How does a small helical protein grip a surface that mixes oily and charged side chains? The site here, on a helix-turn-helix transcriptional regulator from Brevundimonas, presents leucines, isoleucines and valines alongside arginines and glutamates. A binder has to cover the first kind while finding partners, or leaving water, for the second.

The target sequence is: MSRQCGEVDQWVGRSVAAIRQQRGLSQTALAKALGLSFQQIQKYEGGQNRLSAGRLFELATVLECEIADFFPRQAPDEAPSPVGAVPLEGRILVQNFGRIHDRAVRRSVAHIVQTLAQT

The starting design, a 94-residue minibinder, is: PPDPGVPRRFQVLLQLAEEAVREPDEKRRRAKKQFVFGSLASLVANPRLQALSDDELERQILEMAREFEEFLDEHGAGDNARATYYEFLRRRAQ

Predicted complex (target, then binder):
Amino acid sequence: MSRQCGEVDQWVGRSVAAIRQQRGLSQTALAKALGLSFQQIQKYEGGQNRLSAGRLFELATVLECEIADFFPRQAPDEAPSPVGAVPLEGRILVQNFGRIHDRAVRRSVAHIVQTLAQT
Amino acid sequence: PPDPGVPRRFQVLLQLAEEAVREPDEKRRRAKKQFVFGSLASLVANPRLQALSDDELERQILEMAREFEEFLDEHGAGDNARATYYEFLRRRAQ
């Protein structure tokens, strides 16, 4: 008798779906990259199947994120993002910034980030 | 006035960023900032978005922004801005 997936498994599924979409991967493309069926990806994203640690590593690799990005970060009192805990979106920007050769694009990215940082 | 060298596809995100920071409700403001931040990350990392013309990209970003506003109106902005944004993205995938 399998254990029923809990609230954390639902959160992990939502996070996988969201990050996959940020990367522009269809469920079919993600399934192919992992050697899984389309139905298995749907069940993971719906929180119906618990993801093993091995699957989480593979997902993080394909989606170019950290395993921790799939889990709830904090209770309601969310801490500021210190230097060592940069949010996923910031890590994506940093990872890709060196591959942006157009200076106008680089300045635009920086400008948007600076605007968002205003309180 | 806008930077003359700012590509059009980034001008729409700058406009949305400026609108987000002006949102008076703290939870909604954080969610809207997260939407812009996530959209920016996607634009630099998602080849399908990078392949769109400026017109198509602008339309898709603005459509998503309107959908996100509707999502916030219906479901509210929670305490965790990333969780709110990820739930929005998950619902769109269905």
């Amino acid at each position: 008798m399998s254990r029923q997936c809990g609230e954390v498994d639902q959160w992990v599924g939502r996070s996988v779906a969201a990050i996959r979409q940020q990367r522009g991967l269809s469920q079919t493309a993600l399934a192919k990259a992992l050697g899984l069926s389309f139905q298995q990806i749907q069940k993971y994203e719906g929180g119906q199947n618990r993801l093993s640690a091995g699957r989480l590593f593979e997902l993080a690799t394909v989606l170019e994120c950290e395993i921790a990005d799939f889990f709830p970060r904090q209770a309601p009192d969310e801490a500021p993002s210190p230097v060592g805990a940069v949010p996923l979106e910031g890590r994506i920007l940093v990872q890709n910034f060196g591959r942006i050769h157009d200076r106008a694009v680089r300045r635009s990215v920086a400008h948007i980030v600076q605007t968002l940082a205003q309180t | 006035p806008p930077d003359p060298g700012v590509p059009r596809r980034f001008q729409v995100l700058l406009q949305l960023a400026e609108e987000a920071v002006r949102e008076p409700d703290e939870k909604r403001r954080r969610a809207k900032k997260q939407f812009v931040f996530g959209s920016l990350a996607s634009l630099v990392a998602n080849p399908r978005l990078q392949a769109l013309s400026d017109d198509e990209l602008e339309r898709q970003i603005l459509e998503m922004a309107r959908e996100f506003e509707e999502f916030l109106d219906e479901h509210g902005a929670g305490d965790n801005a990333r969780a709110t944004y990820y739930e929005f993205l998950r619902r769109r995938a269905q």

All structures and effects described here come from computation, not from experiment. Mutations are always in the binder, and each mutant is built from, and compared with, the best design so far.

## K33M and R82W

What happens when K33M and R82W replace two positive charges? K33 lies against target L116 and hydrogen-bonds to the backbone of L116 and Q118, while R82 forms a salt bridge with target E89 near R73.

The pair is predicted to diminish binding and is dropped. The model cannot place this mutant reliably, and neither mutation can be blamed individually.

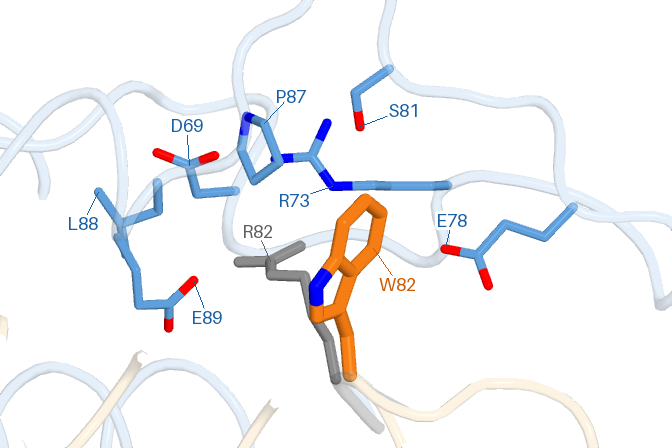
R82W, overlaid on the earlier design's pose near target D69, R73 and E89, with the old side chain gray, the new one orange and target residues blue. Dashes in these pictures mark polar contacts in a single prediction; a bond that most other predictions lack is treated as absent in the text.

## F37N

How does the binder's second helix respond to F37N? The phenylalanine rests on target E89, G90, L93 and L116.

The mutation is predicted to be tolerated, without gain, so F37 stays. Asparagine retains only the E89 contact. New hydrogen bonds from binder S42 and N46 to target Q22 may help offset the lost packing.

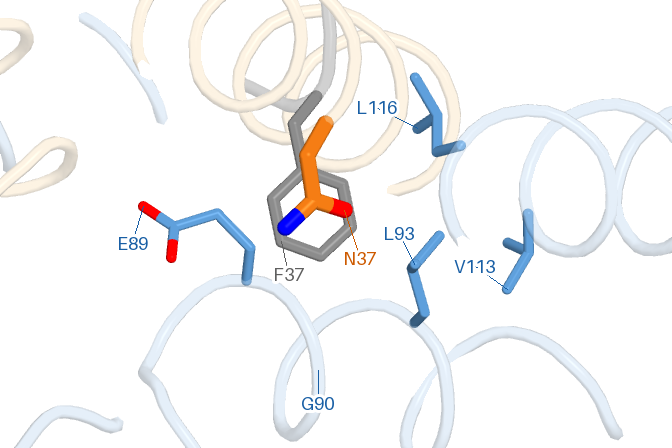
F37N with target E89, G90, L93 and L116.

## S42T

Does the extra methyl group of S42T matter? S42, also in the second helix, only grazes target Q22.

Predicted binding is essentially unchanged, and serine remains. Threonine hardly reaches Q22 either, which probably leaves the methyl little to do.

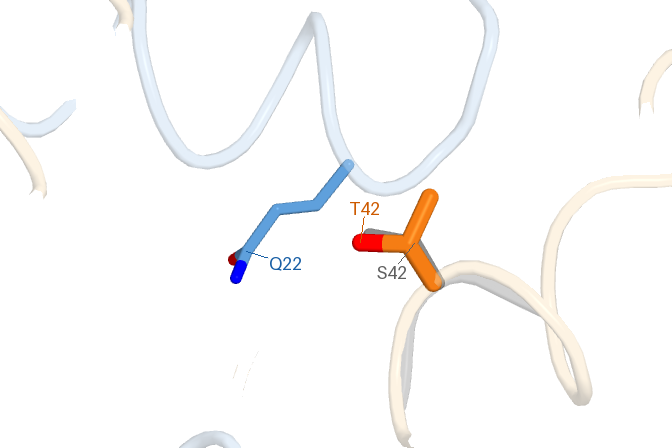
S42T beside target Q22.

## N80D

What does N80D do by adding a negative charge to a binder loop? N80 has no consistent partner on the target.

The swap is predicted to be harmless but no improvement, and is left behind. Aspartate merely brushes target W11, apparently too peripheral to matter.

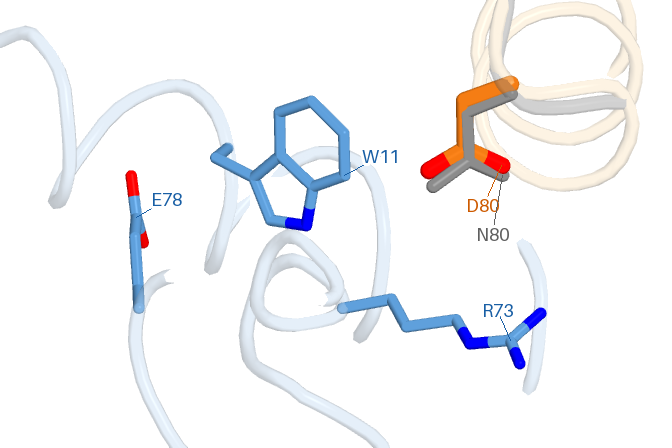
N80D with target W11, R73 and E78.

## A17E

How does A17E fare in the binder's first helix? The alanine sits against target T115 and L116.

This mutant is less likely to bind, by the model, and is discarded. No dependable complex emerges. A spot that fits a methyl group plausibly lacks room for a longer, charged side chain.

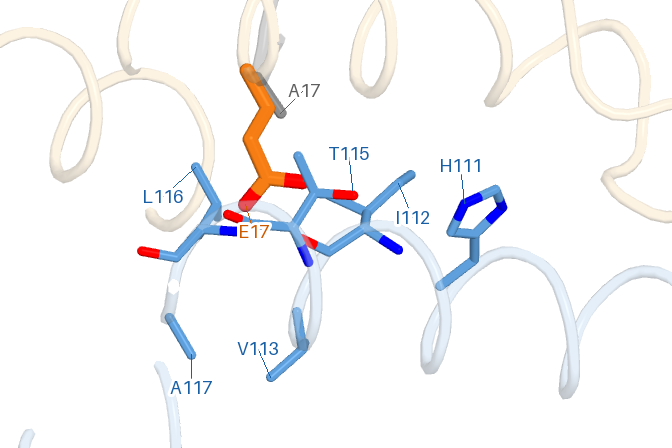
A17E, overlaid on the earlier design's pose, with target I112, T115 and L116.

## A45R and R48A

What if A45R adds one arginine while R48A removes another? A45 lightly touches target R23, I92 and N96, and R48, in the third helix, hydrogen-bonds to the backbone of target G24.

Together they are predicted to be damaging, and neither is kept. The binder's position becomes uncertain. Crowding and repulsion near R23 could be responsible, as could the missing hydrogen bond.

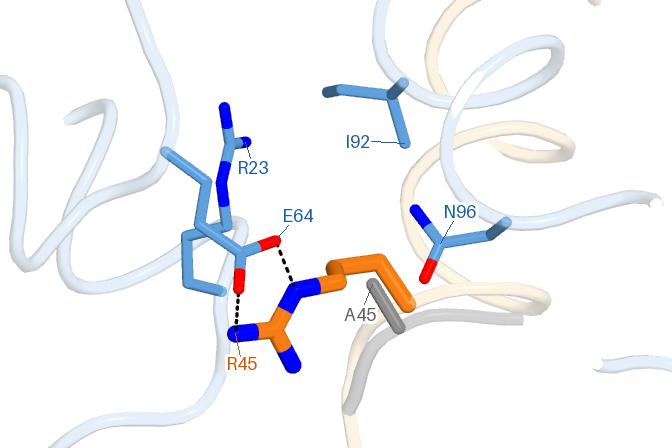
A45R with target R23, I92 and N96.

## L14R and K33R

What comes of the two arginines in L14R and K33R? L14, in the first helix, packs against target H111 and I112, while K33 holds L116 and Q118.

The model sees about the same prospect of binding, so the starting design stands. R14 of the binder gives up I112 but lies along H111 and hydrogen-bonds to it. R33 keeps the L116 packing and the Q118 backbone bond, so the gains and losses may roughly cancel.

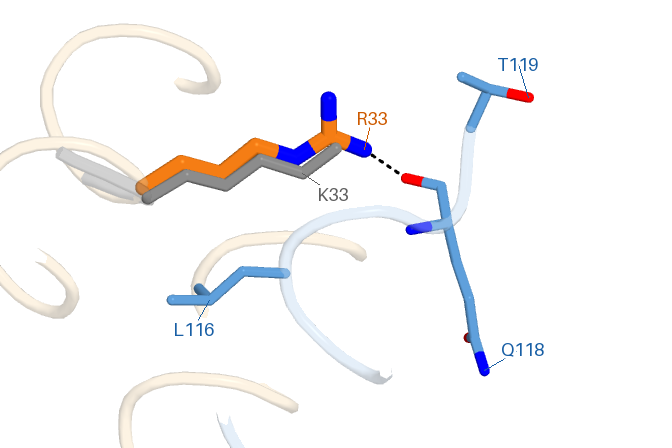
K33R with target L116, Q118 and T119.

## L14N and Q34F

What if L14N makes one position polar while Q34F makes another aromatic? L14 contacts target H111 and I112, and Q34, in the second helix, hydrogen-bonds to target E89.

The combination is predicted to boost binding and becomes the best design so far. N14 hydrogen-bonds to H111, F34 packs against E89, and binder R82 gains a bond to the backbone of target D69. A short amide may suit the histidine, and a ring can cover glutamate's carbon stem, but the credit cannot be divided between them.

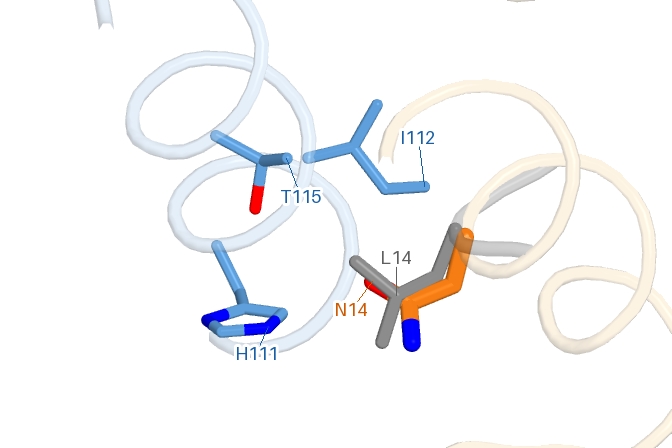
L14N with target H111, I112 and T115.

## A41R

With N14 and F34 in place, what does A41R do? This second-helix alanine lies against target E89 and I92.

The change is predicted to be harmful and is rejected. Arginine keeps both contacts but brings its charge close to target R23, and binder V44 loses touch with target L93 and N96. Repulsion and bulk probably disturb the neighboring packing.

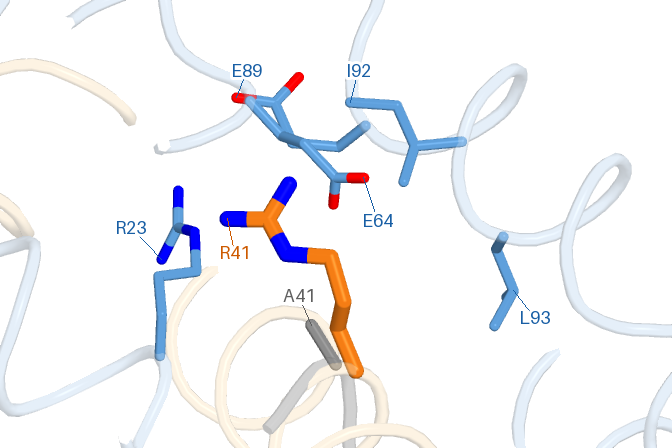
A41R with target R23, E89 and I92.

## L89T

Does L89T alter the fifth helix's hold? L89 touches target A18 and makes a backbone hydrogen bond with target Q21.

The mutation is predicted to be neutral, and leucine is retained. Threonine loses A18 but preserves the backbone bond, suggesting that this side chain contributes little.

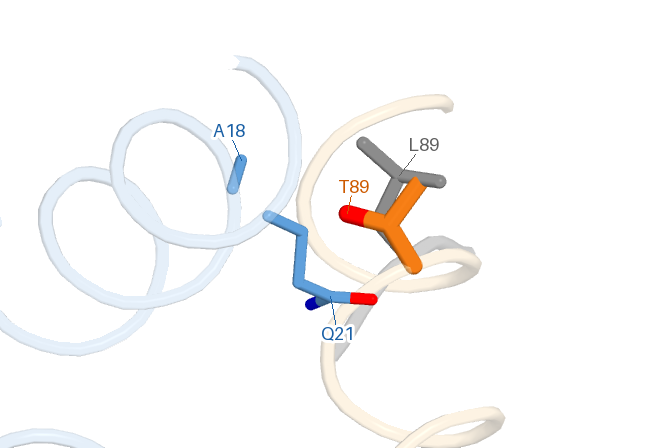
L89T with target A18 and Q21.

## A17H

What does A17H do where alanine meets target T115 and L116?

It is predicted to diminish binding sharply, so A17 stays. The model finds no trustworthy arrangement. Since glutamate and the mostly uncharged histidine both fare poorly, size is a likelier explanation than charge alone.

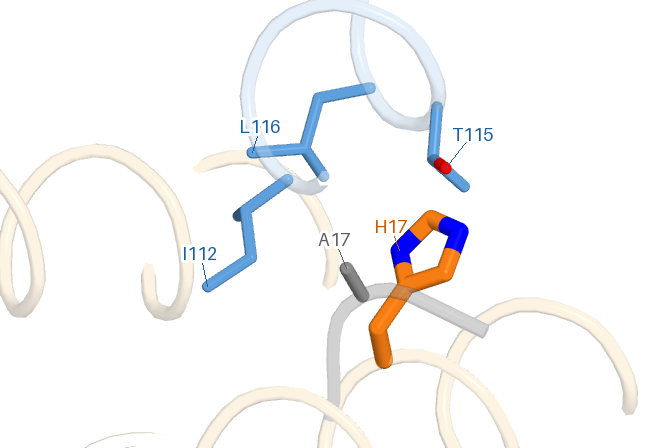
A17H with target I112, T115 and L116.

## L13I and L40F

How do two hydrophobic swaps, L13I and L40F, play out? L13, in the first helix, just reaches target I112, while L40, in the second, nestles among target L93, V109 and I112.

The mutant is far less likely to bind, by the model, and is set aside with no reliable placement. Phenylalanine may overfill the space around L40, though isoleucine's branching could also unsettle the first helix.

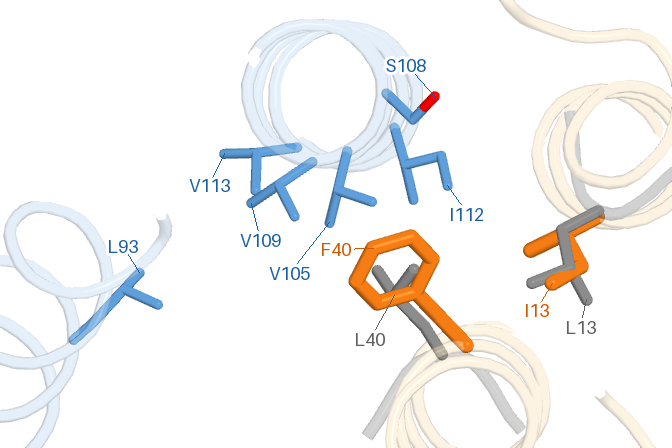
L40F and L13I with target L93, V109 and I112.

## R82F

What does R82F do on its own? R82, in the fifth helix, pairs with target E89, bonds to the D69 backbone and sits near the like-charged R73.

The mutation is predicted to be severely damaging and is not adopted. With no credible complex to inspect, the cause is uncertain. A rigid aromatic ring may fit poorly in these charged surroundings, which would also agree with the tryptophan-containing mutant.

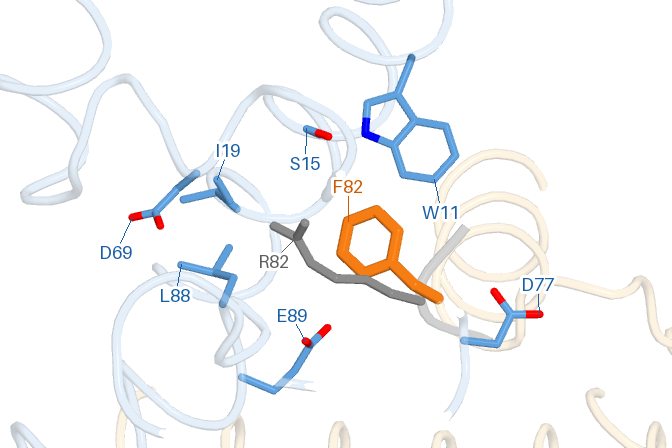
R82F with target W11, D69, L88 and E89.

## V44F

How does the second helix take V44F? In the best design so far, the valine touches target L93 and N96.

A large boost in binding is predicted, and F44 is carried forward. The ring keeps both contacts and extends to target I100 and V109, while binder A45 settles against target R23 and I92. Phenylalanine appears to fill a hydrophobic hollow that valine left partly empty.

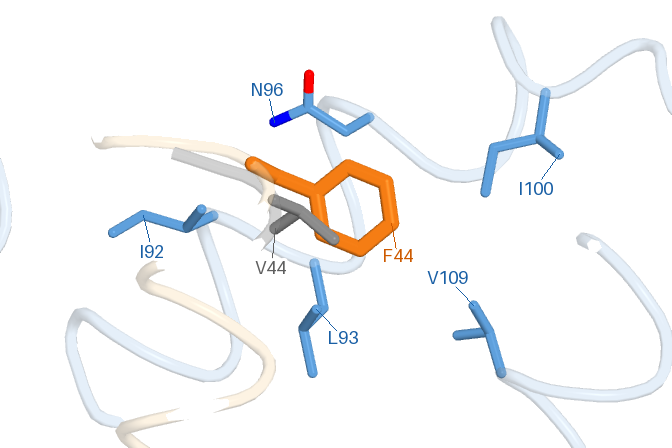
V44F with target L93, N96, I100 and V109.

## R82Q

What follows when R82Q removes the charge but keeps a polar side chain? R82 still has its salt bridge to target E89 and its bond to the D69 backbone.

The mutation is predicted to be advantageous and joins the best design so far. Glutamine only skims target P87 and E89, while binder R90 gains a hydrogen bond to target Q10. The contacts do not fully explain the gain. The salt bridge seems dispensable in this design, and a flexible, neutral side chain may sit here more easily than arginine or a ring.

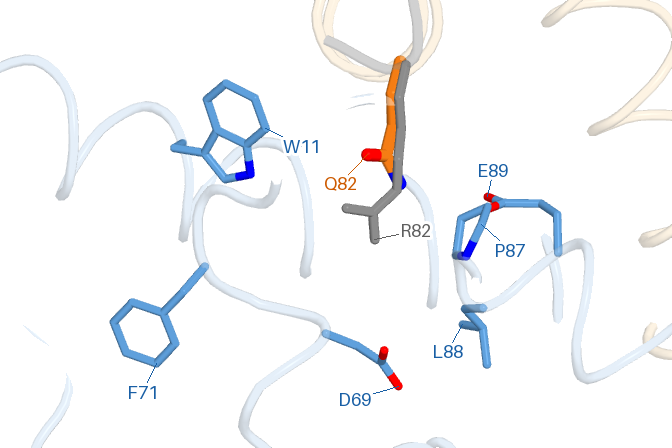
R82Q with target D69, P87 and E89.

## S42Q

What does the longer reach of S42Q bring? Serine makes only glancing contact with target Q22.

Predicted binding holds steady, and S42 is kept. Glutamine does pack against Q22, but this contact seems to add little.

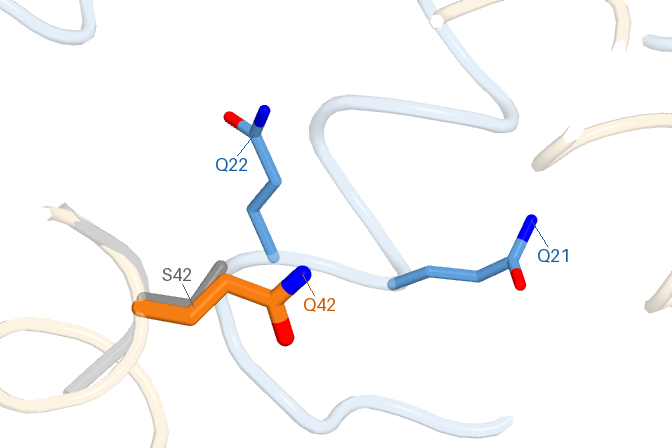
S42Q with target Q21 and Q22.

## E18Y

What is the effect of E18Y in the first helix? E18 lies at the fringe of target H111 and T115.

The swap is predicted to be harmless, with no benefit, and is not taken up. Tyrosine only brushes T115, so the ring probably remains mostly in water.

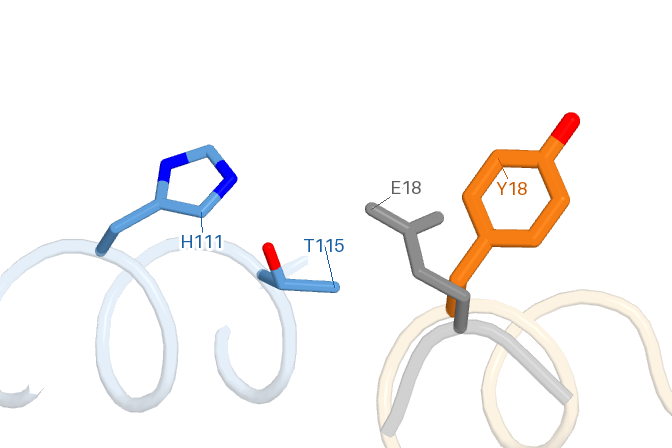
E18Y with target H111 and T115.

## The final design

The best design overall carries L14N, Q34F, V44F and R82Q. By the model, it is far more likely to bind than the starting design, and its interface is predicted with confidence.

Its sequence is: PPDPGVPRRFQVLNQLAEEAVREPDEKRRRAKKFFVFGSLASLFANPRLQALSDDELERQILEMAREFEEFLDEHGAGDNAQATYYEFLRRRAQ

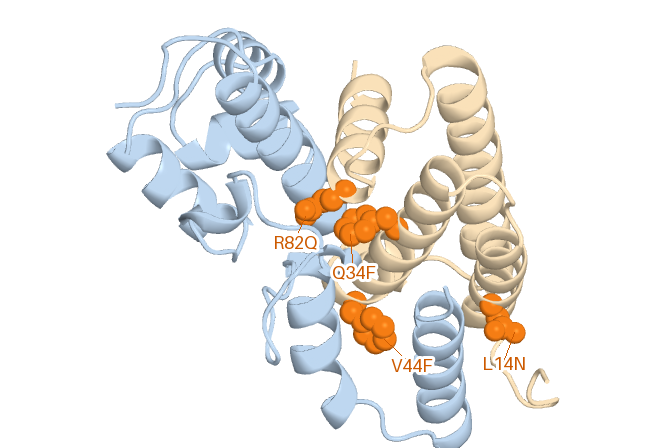
The whole final complex, with the target pale blue, the binder pale orange and side chains that differ from the start as orange spheres.

## What this target wants

The predictions favor hydrophobic side chains sized to the surface formed by target L93, I100, V105, V109, I112 and L116. Binder F10, V36, L40 and F44 cover it, and the aromatic ring at 44 gives the largest predicted gain. Binder positions 17 and 41 do best with alanine among the residues tried.

Around that core, the predictions favor N14 bonding to target H111 together with F34 lying on target E89, and neutral, polar glutamine at binder position 82. Binder K33, R48 and Y86 supply further hydrogen bonds, though none was changed alone. Binder positions 18, 42, 80 and 89 accept the substitutions tried, as does 37 despite its broad packing.

The changes to avoid, by the model, are bulk at 17, arginine at 41 near target R23, and an aromatic ring at 82. Phenylalanine at 40 and arginine at 45 are also suspect, but each appeared only alongside another mutation.